Researcher: The target is an OmpH family outer membrane protein from Bacteria, and the sequence here may be one domain of it. The binder is a minibinder of 63 residues.
Target sequence: MRKALVGLAVLGLLLTQNSCTRLKEVWEQPAKEIEKLQKENQKLEKEVTDLRNRLAQSEAEGVVNKVLVSLYDLRHALEKYALENNGTYPTATNINDLQTRLRKYLPENFEVEAVYLERIRSQSKGYIMIASVKGREIVVSNLL
Starting design: MSASDQIRRLIRFLFEYSRPRGPEGAAAAFSDEIFDLLEELYEELKAGRITYEEARRRLRAEL

Structure prediction before any mutation:
Amino acid sequence: MRKALVGLAVLGLLLTQNSCTRLKEVWEQPAKEIEKLQKENQKLEKEVTDLRNRLAQSEAEGVVNKVLVSLYDLRHALEKYALENNGTYPTATNINDLQTRLRKYLPENFEVEAVYLERIRSQSKGYIMIASVKGREIVVSNLL
Amino acid sequence: MSASDQIRRLIRFLFEYSRPRGPEGAAAAFSDEIFDLLEELYEELKAGRITYEEARRRLRAEL
């Protein structure tokens, strides 16, 4: 009886040692795959962040360009007005007044959001328009 | 700093001067006389005959 118990105990120890080795190998393979996937995920997150920043910059440039076109349309209309009014510009202190006075010289679909036009002043001798858009400041004046 | 940058700074100064002073201050800041002065100051800045600080003092004196 004692020799049989020792034989079972030695067999049990051998089986547990083999199971620990196999368990370690099974554990190490998934952990390496998880680490690889984590590195790939971090790389993809950086790439997504870079693409989002590029998109945001492209969208901001688009808004700035739309405001620039609107300011050039306004400048062109102001100069046309002056040609027909003895070299004088219309009196206006806001974009709504200016658009009303310039309506026949502006494109039918002309539009600019007042939030971008911080300051407008037009009077007989000249005009000044200041737009603030996406952290950029644009000054349009007959003096420039 | 270019003369065109300097005149843009003067224009901003005019708007900042006028903002707290209401309609009468705005009328003074954007009078025909001030537009004529701005044109003169710009020509002198382009020619290098005056500095920005001299141009600003002359502009402020007319306000």
What does the site look like?

Modeller: It is mostly strand, with loops beside it. The strands offer greasy residues (Ile120, Ile128, Ile130, Val139), charged ones (Arg119, Arg121, Glu137), and Gln123, Gly126 and Tyr127. The loops add Thr93, Lys125, Asn142, Leu143 and Leu144. The binder meets this surface with two helices and the loop joining them. Every structure and outcome discussed here is computed; none of these binders has been made or tested, so all binding effects are predictions.

Researcher: Take the first mutant, with two substitutions: Ser31 to Leu in the loop and Asp32 to Leu at the start of helix 2. How does it do?

Modeller: Its predicted affinity falls sharply, so the working design stays as it is. Asp32 hydrogen-bonds to the target's Gln123 and Ser124 and lies against Lys125, while Ser31 only grazes Gln123. The mutant's placement is too uncertain for new contacts to be read. A likely reason is that leucine can neither replace those hydrogen bonds nor offer a negative charge to Lys125.

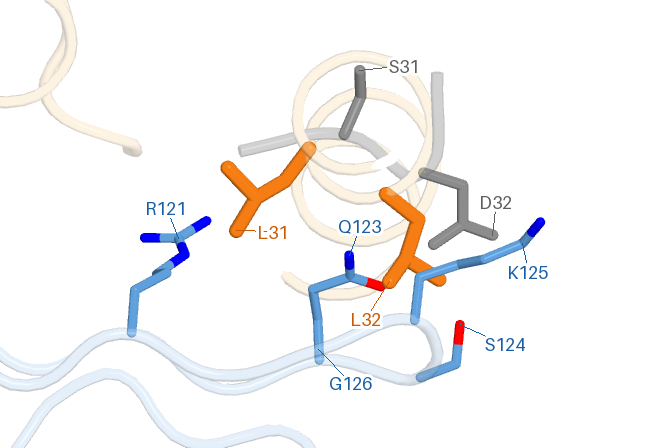
Binder substitutions Ser31 to Leu and Asp32 to Leu, with the old side chains in gray, the new ones in orange and target residues including Gln123, Ser124 and Lys125 in blue, the mutant being laid onto the earlier design's pose. Each close-up shows one of several predicted models, with close polar atoms joined by dashes; some don't hold up in repeat predictions, and the text doesn't count them.

Researcher: Next come three together: Phe15 to Trp in helix 1, Ala27 to Gly in the loop and Phe35 to Met in helix 2.

Modeller: This mutant is predicted to bind much worse, and it is not carried forward. Phe15 covers the target's Arg119, Arg121, Ile128 and Ile130; Trp15 keeps Arg119 and Ile130, adds Glu118 and loses the other two. Phe35 touches Gln123, Lys125, Gly126, Tyr127 and Ile128, of which Met35 keeps only Gly126 and Ile128. Residue 27 has no lasting contact either way. Elsewhere, Phe30 gains Arg119 and Tyr42 loses Leu144. The thinner contacts at 15 and 35 probably both matter, but the trial cannot separate them.

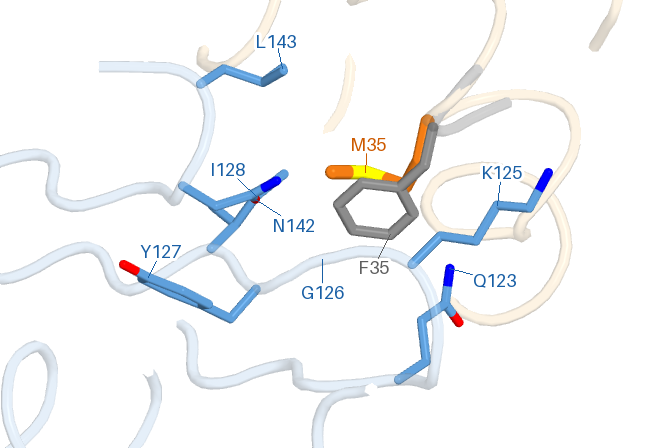
Binder substitution Phe35 to Met, shown with target residues Gln123, Lys125, Gly126, Tyr127, Ile128, Asn142 and Leu143.

Researcher: What about putting acids in the loop, with Ala26 to Glu and Phe30 to Glu?

Modeller: Predicted affinity falls, and the working design is unchanged. Ala26 merely grazes the target's Arg121, whereas Glu26 forms a salt bridge with Arg119. Phe30 packs against Arg121 and Ile128; Glu30 pairs with both arginines and its backbone hydrogen-bonds to Arg121, but Ile128 is lost. Phe35 also leaves Lys125, and Tyr42 leaves Leu144. The new charge pairs perhaps fail to repay the lost greasy contact.

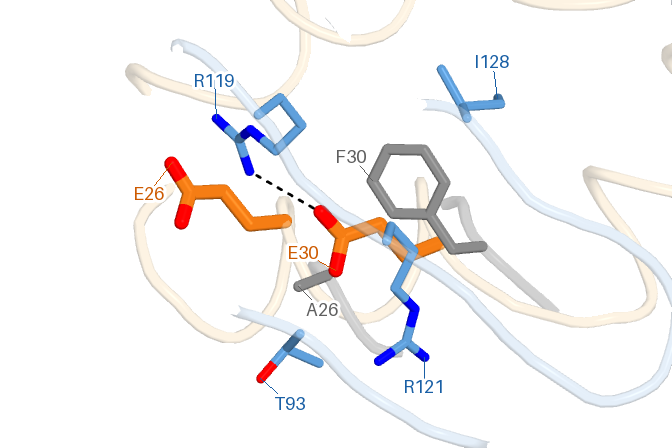
Binder substitutions Ala26 to Glu and Phe30 to Glu, near target residues Thr93, Arg119, Arg121 and Ile128.

Researcher: Now a single substitution in helix 1: Arg12 to Ile.

Modeller: Predicted affinity rises, and this mutant becomes the working design. Arg12 has a salt bridge with the target's Glu137. Ile12 gives that up and only lightly touches Arg119, Ile130 and Glu137, while neighbouring Ile11 gains Val139. The inference is that a greasy side chain suits a spot close to Ile130 and Val139 better than a charged one, even at the price of a salt bridge.

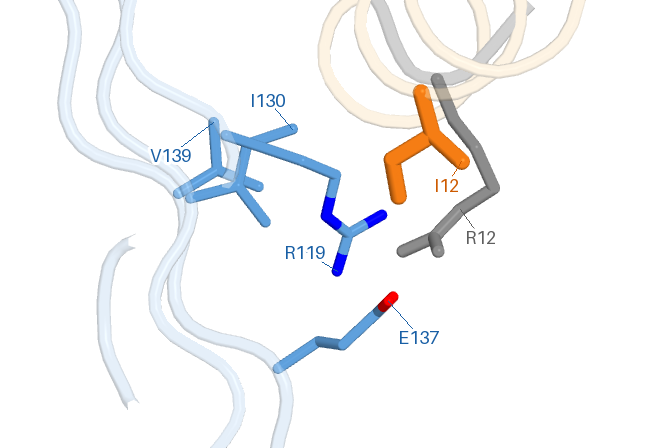
Binder substitution Arg12 to Ile, with target residues Arg119, Ile130, Glu137 and Val139.

Researcher: Starting from that design, try Ile12 to Leu, Phe30 to Trp and, in helix 2, Glu39 to Arg.

Modeller: The mutant is predicted to bind worse, so Ile12, Phe30 and Glu39 remain. Yet it gains contacts. Leu12 settles on the target's Ile130. Trp30 keeps Arg121 and Ile128 and adds a backbone hydrogen bond to Gln123. Arg39 still lies on Leu143, as Glu39 does, and its side chain hydrogen-bonds to the backbone of Lys125. Ser31 gains a backbone hydrogen bond to Gln123, and Phe35 and Tyr42 reach Leu143; only Ile11's contact with Val139 goes. These contacts do not explain the drop.

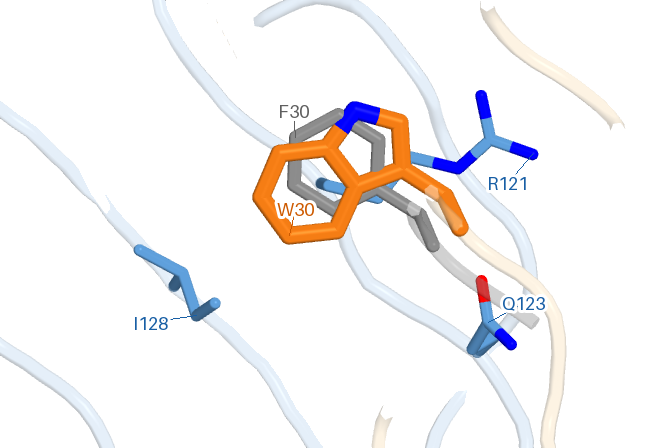
Binder substitution Phe30 to Trp, beside target residues Arg121, Gln123 and Ile128.

Researcher: How does the pair Ile11 to Asp, in helix 1, and Asp36 to Asn, in helix 2, fare?

Modeller: There is a steep fall in predicted affinity, and neither substitution is kept. Ile11 sits against the target's Ile128 and Val139, and Asp36 forms a salt bridge with Lys125. No dependable placement emerges for the mutant. Plain chemistry argues against both changes: Asp11 would bring charge to greasy neighbours, and Asn36 has no charge to pair with the lysine.

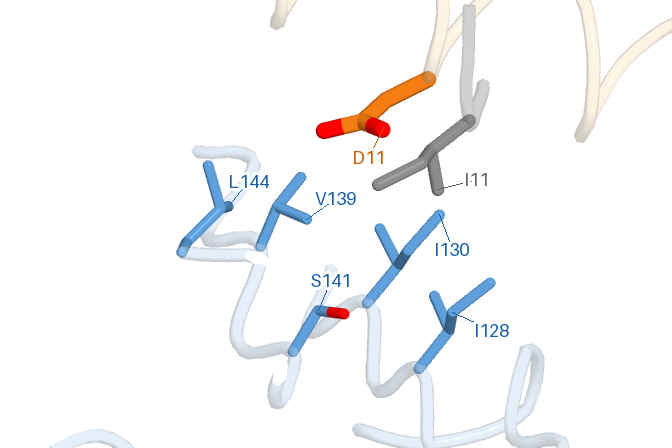
Binder substitution Ile11 to Asp, laid onto the earlier design's pose, with target residues Ile128, Ile130, Val139, Ser141 and Leu144.

Researcher: And Pro20 to Arg in the loop with Phe35 to Ala in helix 2?

Modeller: This one is predicted to bind far worse, leaving the working design in place. Pro20 has no lasting contact with the target, but Phe35 touches Gln123, Lys125, Gly126, Tyr127 and Ile128. Again the model is unsure where the mutant sits. Alanine is much too small to cover those five residues, which may account for much of the loss, though Arg20 cannot be ruled out.

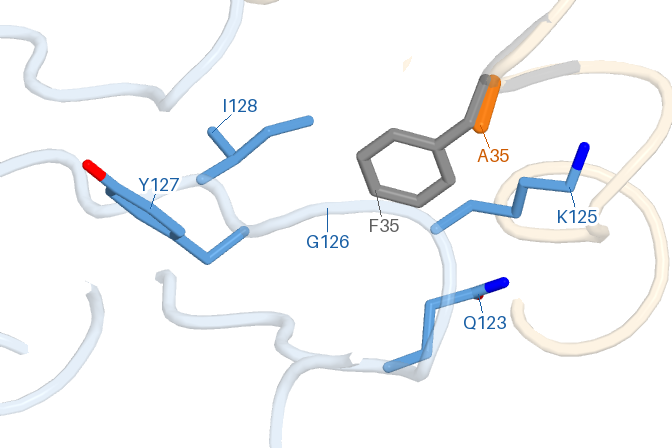
Binder substitution Phe35 to Ala, laid onto the earlier design's pose, around target residues Gln123, Lys125, Gly126, Tyr127 and Ile128.

Researcher: Consider Phe30 to Arg in the loop, on its own.

Modeller: Predicted affinity barely moves, so the working design is retained. Phe30's packing on the target's Arg121 and Ile128 disappears, and Arg30 has only a backbone hydrogen bond to Gln123. Meanwhile Ile12 gains Glu137 and Val139, and the binder's Glu16 forms a salt bridge with Arg119. Those gains may offset the lost aromatic contact.

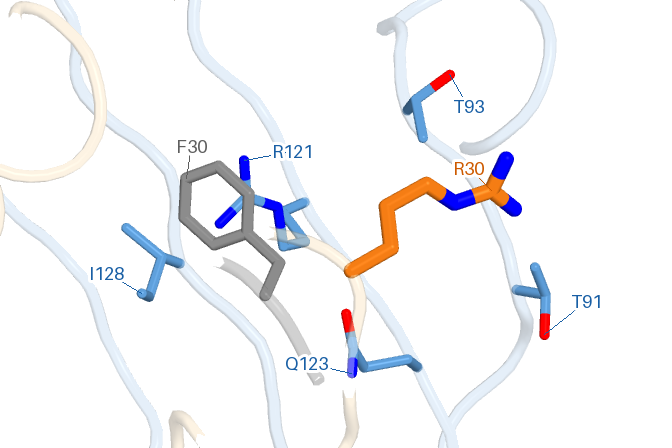
Binder substitution Phe30 to Arg, with target residues Thr91, Thr93, Arg121, Gln123 and Ile128.

Researcher: Then two charged residues become greasy: Arg8 to Val in helix 1 and Glu39 to Leu in helix 2.

Modeller: Predicted affinity drops steeply, and both charged residues stay. Arg8 lies along the target's Val139 and Leu144, and Glu39 touches Leu143. With greasy neighbours on both sides, the substitutions look reasonable on paper, but the mutant's pose is not resolved well enough to show what goes wrong. The contacts offer no explanation.

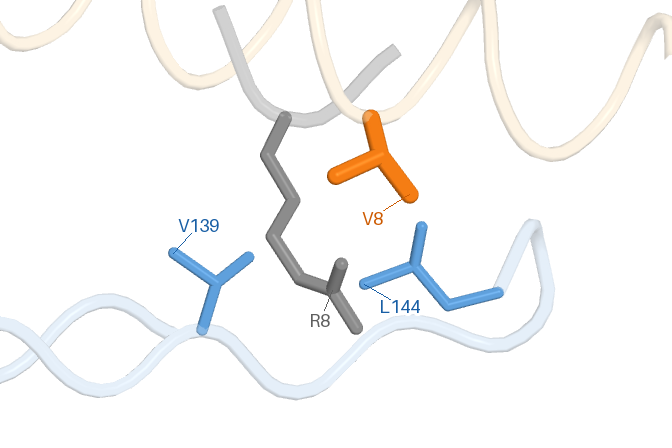
Binder substitution Arg8 to Val, near target residues Val139 and Leu144.

Researcher: Three loop substitutions come next: Arg19 to Glu, Ala28 to Arg and Ala29 to Pro.

Modeller: The mutant is predicted to bind better and is now the working design. None of the three original residues holds a steady contact. Glu19 packs against the target's Arg121 and forms a salt bridge with it, Arg28 makes a backbone hydrogen bond to the same arginine, and Pro29 rests on Thr93. Ile12 also gains Glu137 and Val139, while Phe30 loses Ile128. Opposite charge at Glu19 is a plausible help, but the three changes arrive together and cannot be credited singly.

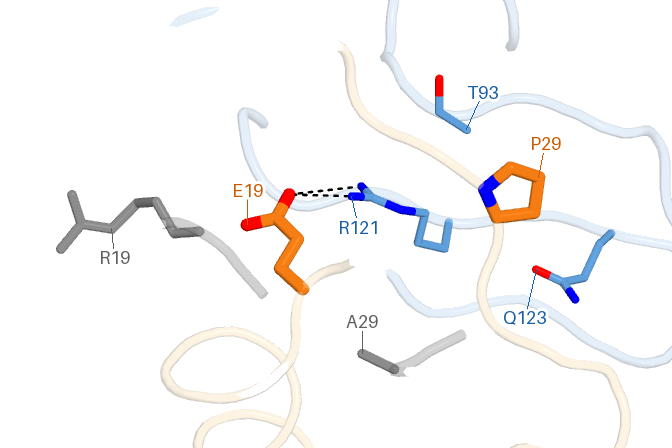
Binder substitutions Arg19 to Glu and Ala29 to Pro, with the old binder laid onto the new pose, near target residues Thr93, Arg121 and Gln123.

Researcher: From there, what do Phe15 to Tyr in helix 1 and Pro29 to Arg in the loop do?

Modeller: They send predicted affinity down sharply, and the working design holds. Tyr15 keeps the target's Arg119, Ile128 and Ile130, and its side chain hydrogen-bonds to the backbone of Ile120 and Arg121. However, Arg29 loses Thr93, Glu19 loses its salt bridge with Arg121, Arg28 its backbone hydrogen bond there, and Phe35 its contact with Tyr127. Glu16 also ends up near Glu137, a like charge. The hydrogen bonds gained at Tyr15 probably do not make up for these losses around it.

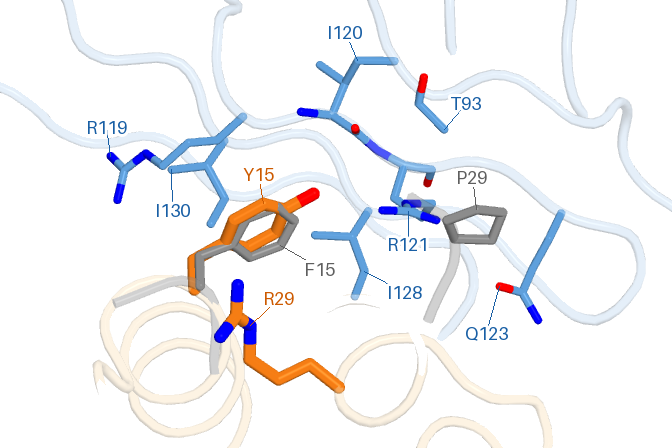
Binder substitutions Phe15 to Tyr and Pro29 to Arg, among target residues Thr93, Arg119, Ile120, Arg121, Gln123, Ile128 and Ile130.

Researcher: Return to the loop for one substitution, Phe30 to Tyr.

Modeller: It is predicted to bind worse and is set aside. Phe30 packs on the target's Arg121 and has a backbone hydrogen bond to Gln123. Tyr30 keeps both and packs on Gln123 too. Asp32's side chain gains a hydrogen bond to the backbone of Lys125, and Ile12 loses Glu137. The one loss looks too small to explain the result, so the cause stays open.

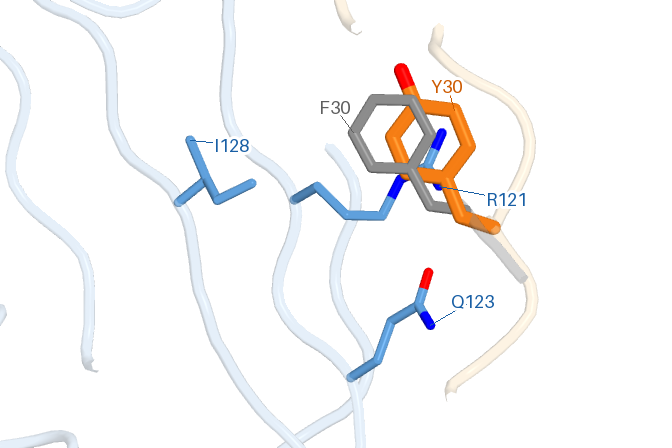
Binder substitution Phe30 to Tyr, with target residues Arg121, Gln123 and Ile128.

Researcher: Now combine Ser4 to Asp in helix 1 with Phe35 to Trp in helix 2.

Modeller: Predicted affinity rises, and the mutant takes over as the working design. Residue 4 grazes the target's Leu144 before and after. Trp35 keeps all five of Phe35's partners (Gln123, Lys125, Gly126, Tyr127 and Ile128), adds Leu143, and hydrogen-bonds to Gln123. Some contacts are lost: Pro29 with Thr93, Asp32's hydrogen bond to Gln123, and Asp36's packing on Lys125. The larger aromatic surface of Trp35 is the likelier source of the gain, although Asp4 is not tested separately.

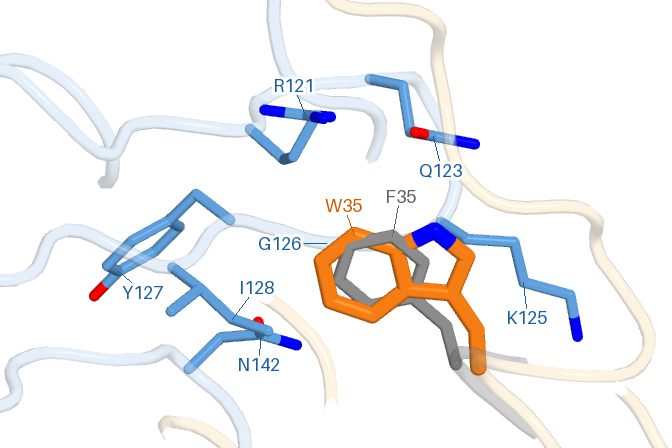
Binder substitution Phe35 to Trp, surrounded by target residues Arg121, Gln123, Lys125, Gly126, Tyr127, Ile128 and Asn142.

Researcher: How about Arg28 to Tyr in the loop, with Asp32 to Glu and Trp35 to Thr in helix 2?

Modeller: Predicted affinity falls a long way, and the working design is kept. Of Trp35's contacts, Thr35 retains only the target's Leu143. Tyr28 loses the backbone hydrogen bond to Arg121, and Glu32 no longer touches Lys125. The whole pose shifts: Ile11 trades Ile130 for Leu144, Ile12 gains Ile130, Phe15 gains a backbone hydrogen bond to Arg121, Ile7 loses Leu144, and Phe30 loses its backbone hydrogen bond to Gln123. Small, polar threonine is a poor stand-in for tryptophan, but three changes share the result.

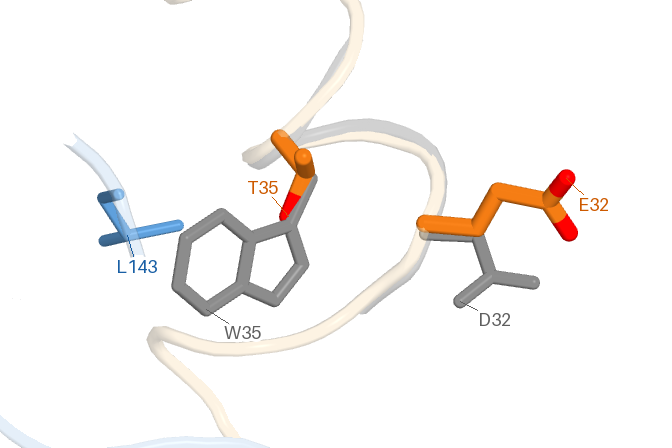
Binder substitutions Asp32 to Glu and Trp35 to Thr, with the old binder laid onto the new pose, beside target residue Leu143.

Researcher: Another three: Phe15 to Ile in helix 1, and Leu38 to Gln and Tyr42 to Trp in helix 2.

Modeller: This mutant is predicted to bind much worse, so none of them is adopted. Ile15 keeps most of Phe15's contacts, losing only the target's Ile120. Gln38 still touches Leu143, as Leu38 does, and Trp42 adds Leu143 to Tyr42's Leu144. Glu16 gains a salt bridge with Arg119, and Glu39 packs on Leu143. Against that, Ile7 loses Leu144, Arg8 loses Val139 and Ile11 loses Ile130. A polar Gln38 against a greasy leucine may hurt, but the contacts do not settle the cause.

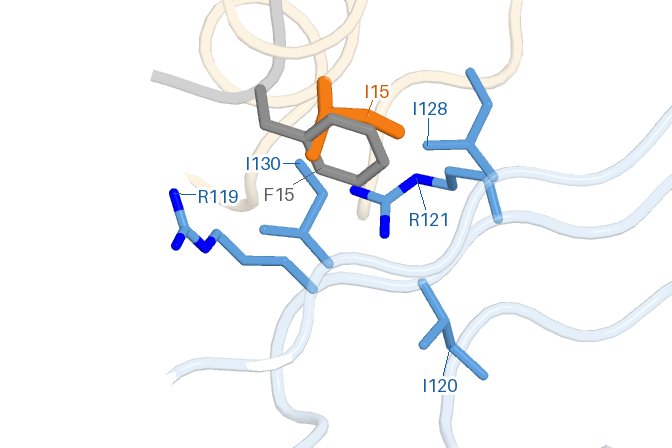
Binder substitution Phe15 to Ile, with target residues Arg119, Ile120, Arg121, Ile128 and Ile130.

Researcher: Does the milder Leu38 to Val, alone, behave differently?

Modeller: No, predicted affinity again falls sharply, and Leu38 stays. Val38 still packs on the target's Leu143, but Ile7 and Tyr42 both lose Leu144. Arg8 gains Leu144 and Glu39 packs on Leu143. Since this is the only substitution, the fall belongs to it; valine's smaller size may leave this part of the contact poorly filled.

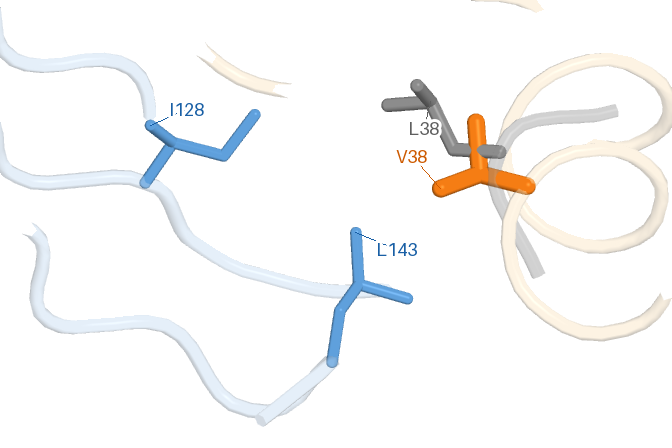
Binder substitution Leu38 to Val, near target residues Ile128 and Leu143.

Researcher: Try Trp35 to Tyr and Glu39 to Val, both in helix 2.

Modeller: The result is a large drop in predicted affinity, with no change to the working design. Tyr35 keeps the target's Lys125, Gly126 and Leu143 and gains a hydrogen bond to Asn142, but loses Gln123, Tyr127 and Ile128. Val39 packs on Leu143, which Glu39 only grazes, and Phe30 gains Gln123 and Ile128. Tyrosine's smaller ring system probably covers too little here, though Val39 may contribute.

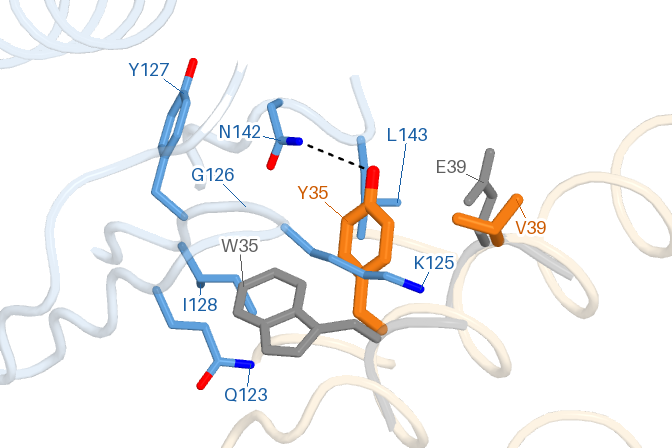
Binder substitutions Trp35 to Tyr and Glu39 to Val, with target residues Gln123, Lys125, Gly126, Tyr127, Ile128, Asn142 and Leu143.

Researcher: Back in the loop, what follows from Ala27 to Phe and Phe30 to Ile?

Modeller: Predicted affinity falls, and both original residues remain. Ala27 rests on the target's Thr93; Phe27 moves to Arg121, packing there and adding a backbone hydrogen bond. Ile30 keeps Phe30's packing on Arg121 and its backbone hydrogen bond to Gln123. Trp35, however, loses its hydrogen bond to Gln123. That loss may contribute, but neither substitution can be blamed alone.

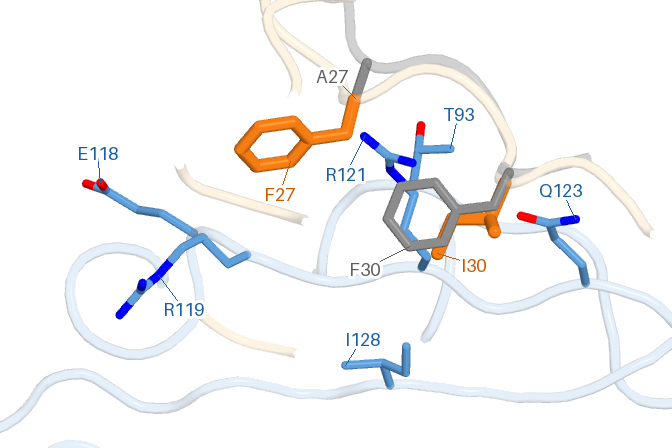
Binder substitutions Ala27 to Phe and Phe30 to Ile, near target residues Thr93, Glu118, Arg119, Arg121, Gln123 and Ile128.

Researcher: And Asp4 to Gln and Phe15 to Leu in helix 1, with Glu19 to Met in the loop?

Modeller: Predicted to bind worse, this mutant does not replace the working design. Gln4 grazes the target's Leu144 just as Asp4 does, and Leu15 keeps all of Phe15's partners. Met19 packs on Arg119, where Glu19 only grazes Arg121. Ile11 swaps Ile130 and Val139 for Leu143 and Leu144, Ile12 gains Ile130, and Ile7 loses Leu144. Losing Glu19's negative charge beside arginines may count, but the trial does not isolate it.

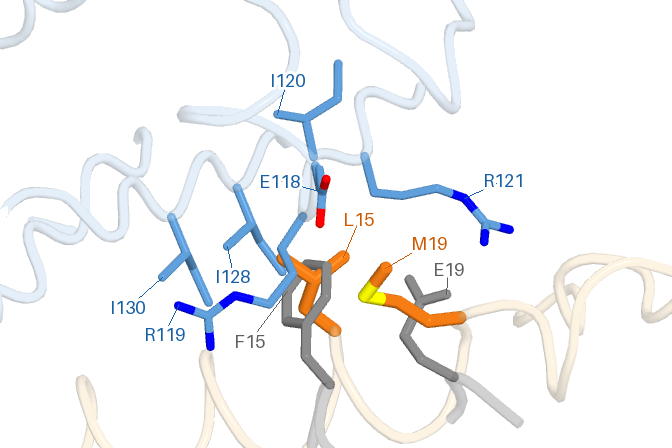
Binder substitutions Phe15 to Leu and Glu19 to Met, with target residues Glu118, Arg119, Ile120, Arg121, Ile128 and Ile130.

Researcher: Which design stands as the best overall?

Modeller: The mutant that brought in Asp4 and Trp35, which also carries Ile12, Glu19, Arg28 and Pro29 from earlier steps. It is predicted to bind far better than the starting design, and its modelled interface is confident.
Final design: MSADDQIRRLIIFLFEYSEPRGPEGAARPFSDEIWDLLEELYEELKAGRITYEEARRRLRAEL

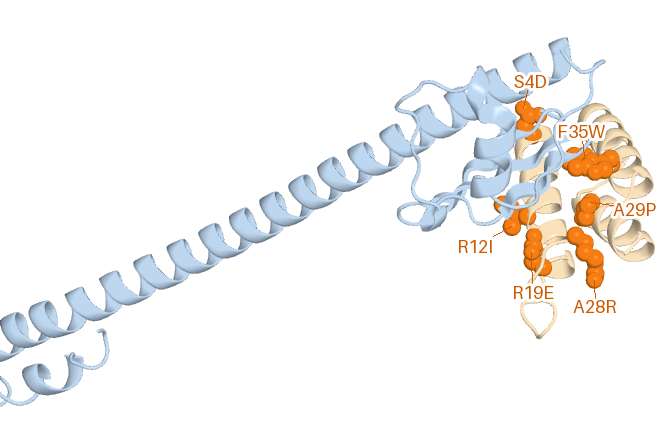
The whole final complex, with the target in pale blue, the binder in pale orange and the side chains that differ from the start as orange spheres.

Researcher: What, then, does this target want from a binder?

Modeller: The predictions favor a broad aromatic at position 35, lying over the target's Gln123 to Ile128 stretch. Tryptophan comes out ahead of phenylalanine, and mutants with Met, Ala, Thr or Tyr there all fall sharply, though each carries other changes. Position 38 calls for leucine against Leu143, and here the evidence is cleaner, because valine alone costs a great deal.

In helix 1, the predictions favor greasy residues at 11 and 12, facing Ile128, Ile130 and Val139. The gain from Ile12 is isolated; the case against charge at 11 is not. Phenylalanine is the choice at 15, since mutants with Trp, Tyr, Ile or Leu all do worse, always in company with other substitutions.

Around the edges, charge matters. Asp32 and Asp36 suit Lys125, and Glu19 suits the arginines, but all three lessons come from combined changes. Arg8 and Glu39 are also best left alone, for reasons the contacts do not show. In the loop, Phe30 is a sound default: tyrosine alone is worse, while arginine alone makes little difference in an earlier design.

What to avoid is shrinking residue 35 or 38, or trading greasy contact for polar groups merely because new hydrogen bonds or salt bridges appear. Several mutants here gain such contacts and are still predicted to bind worse.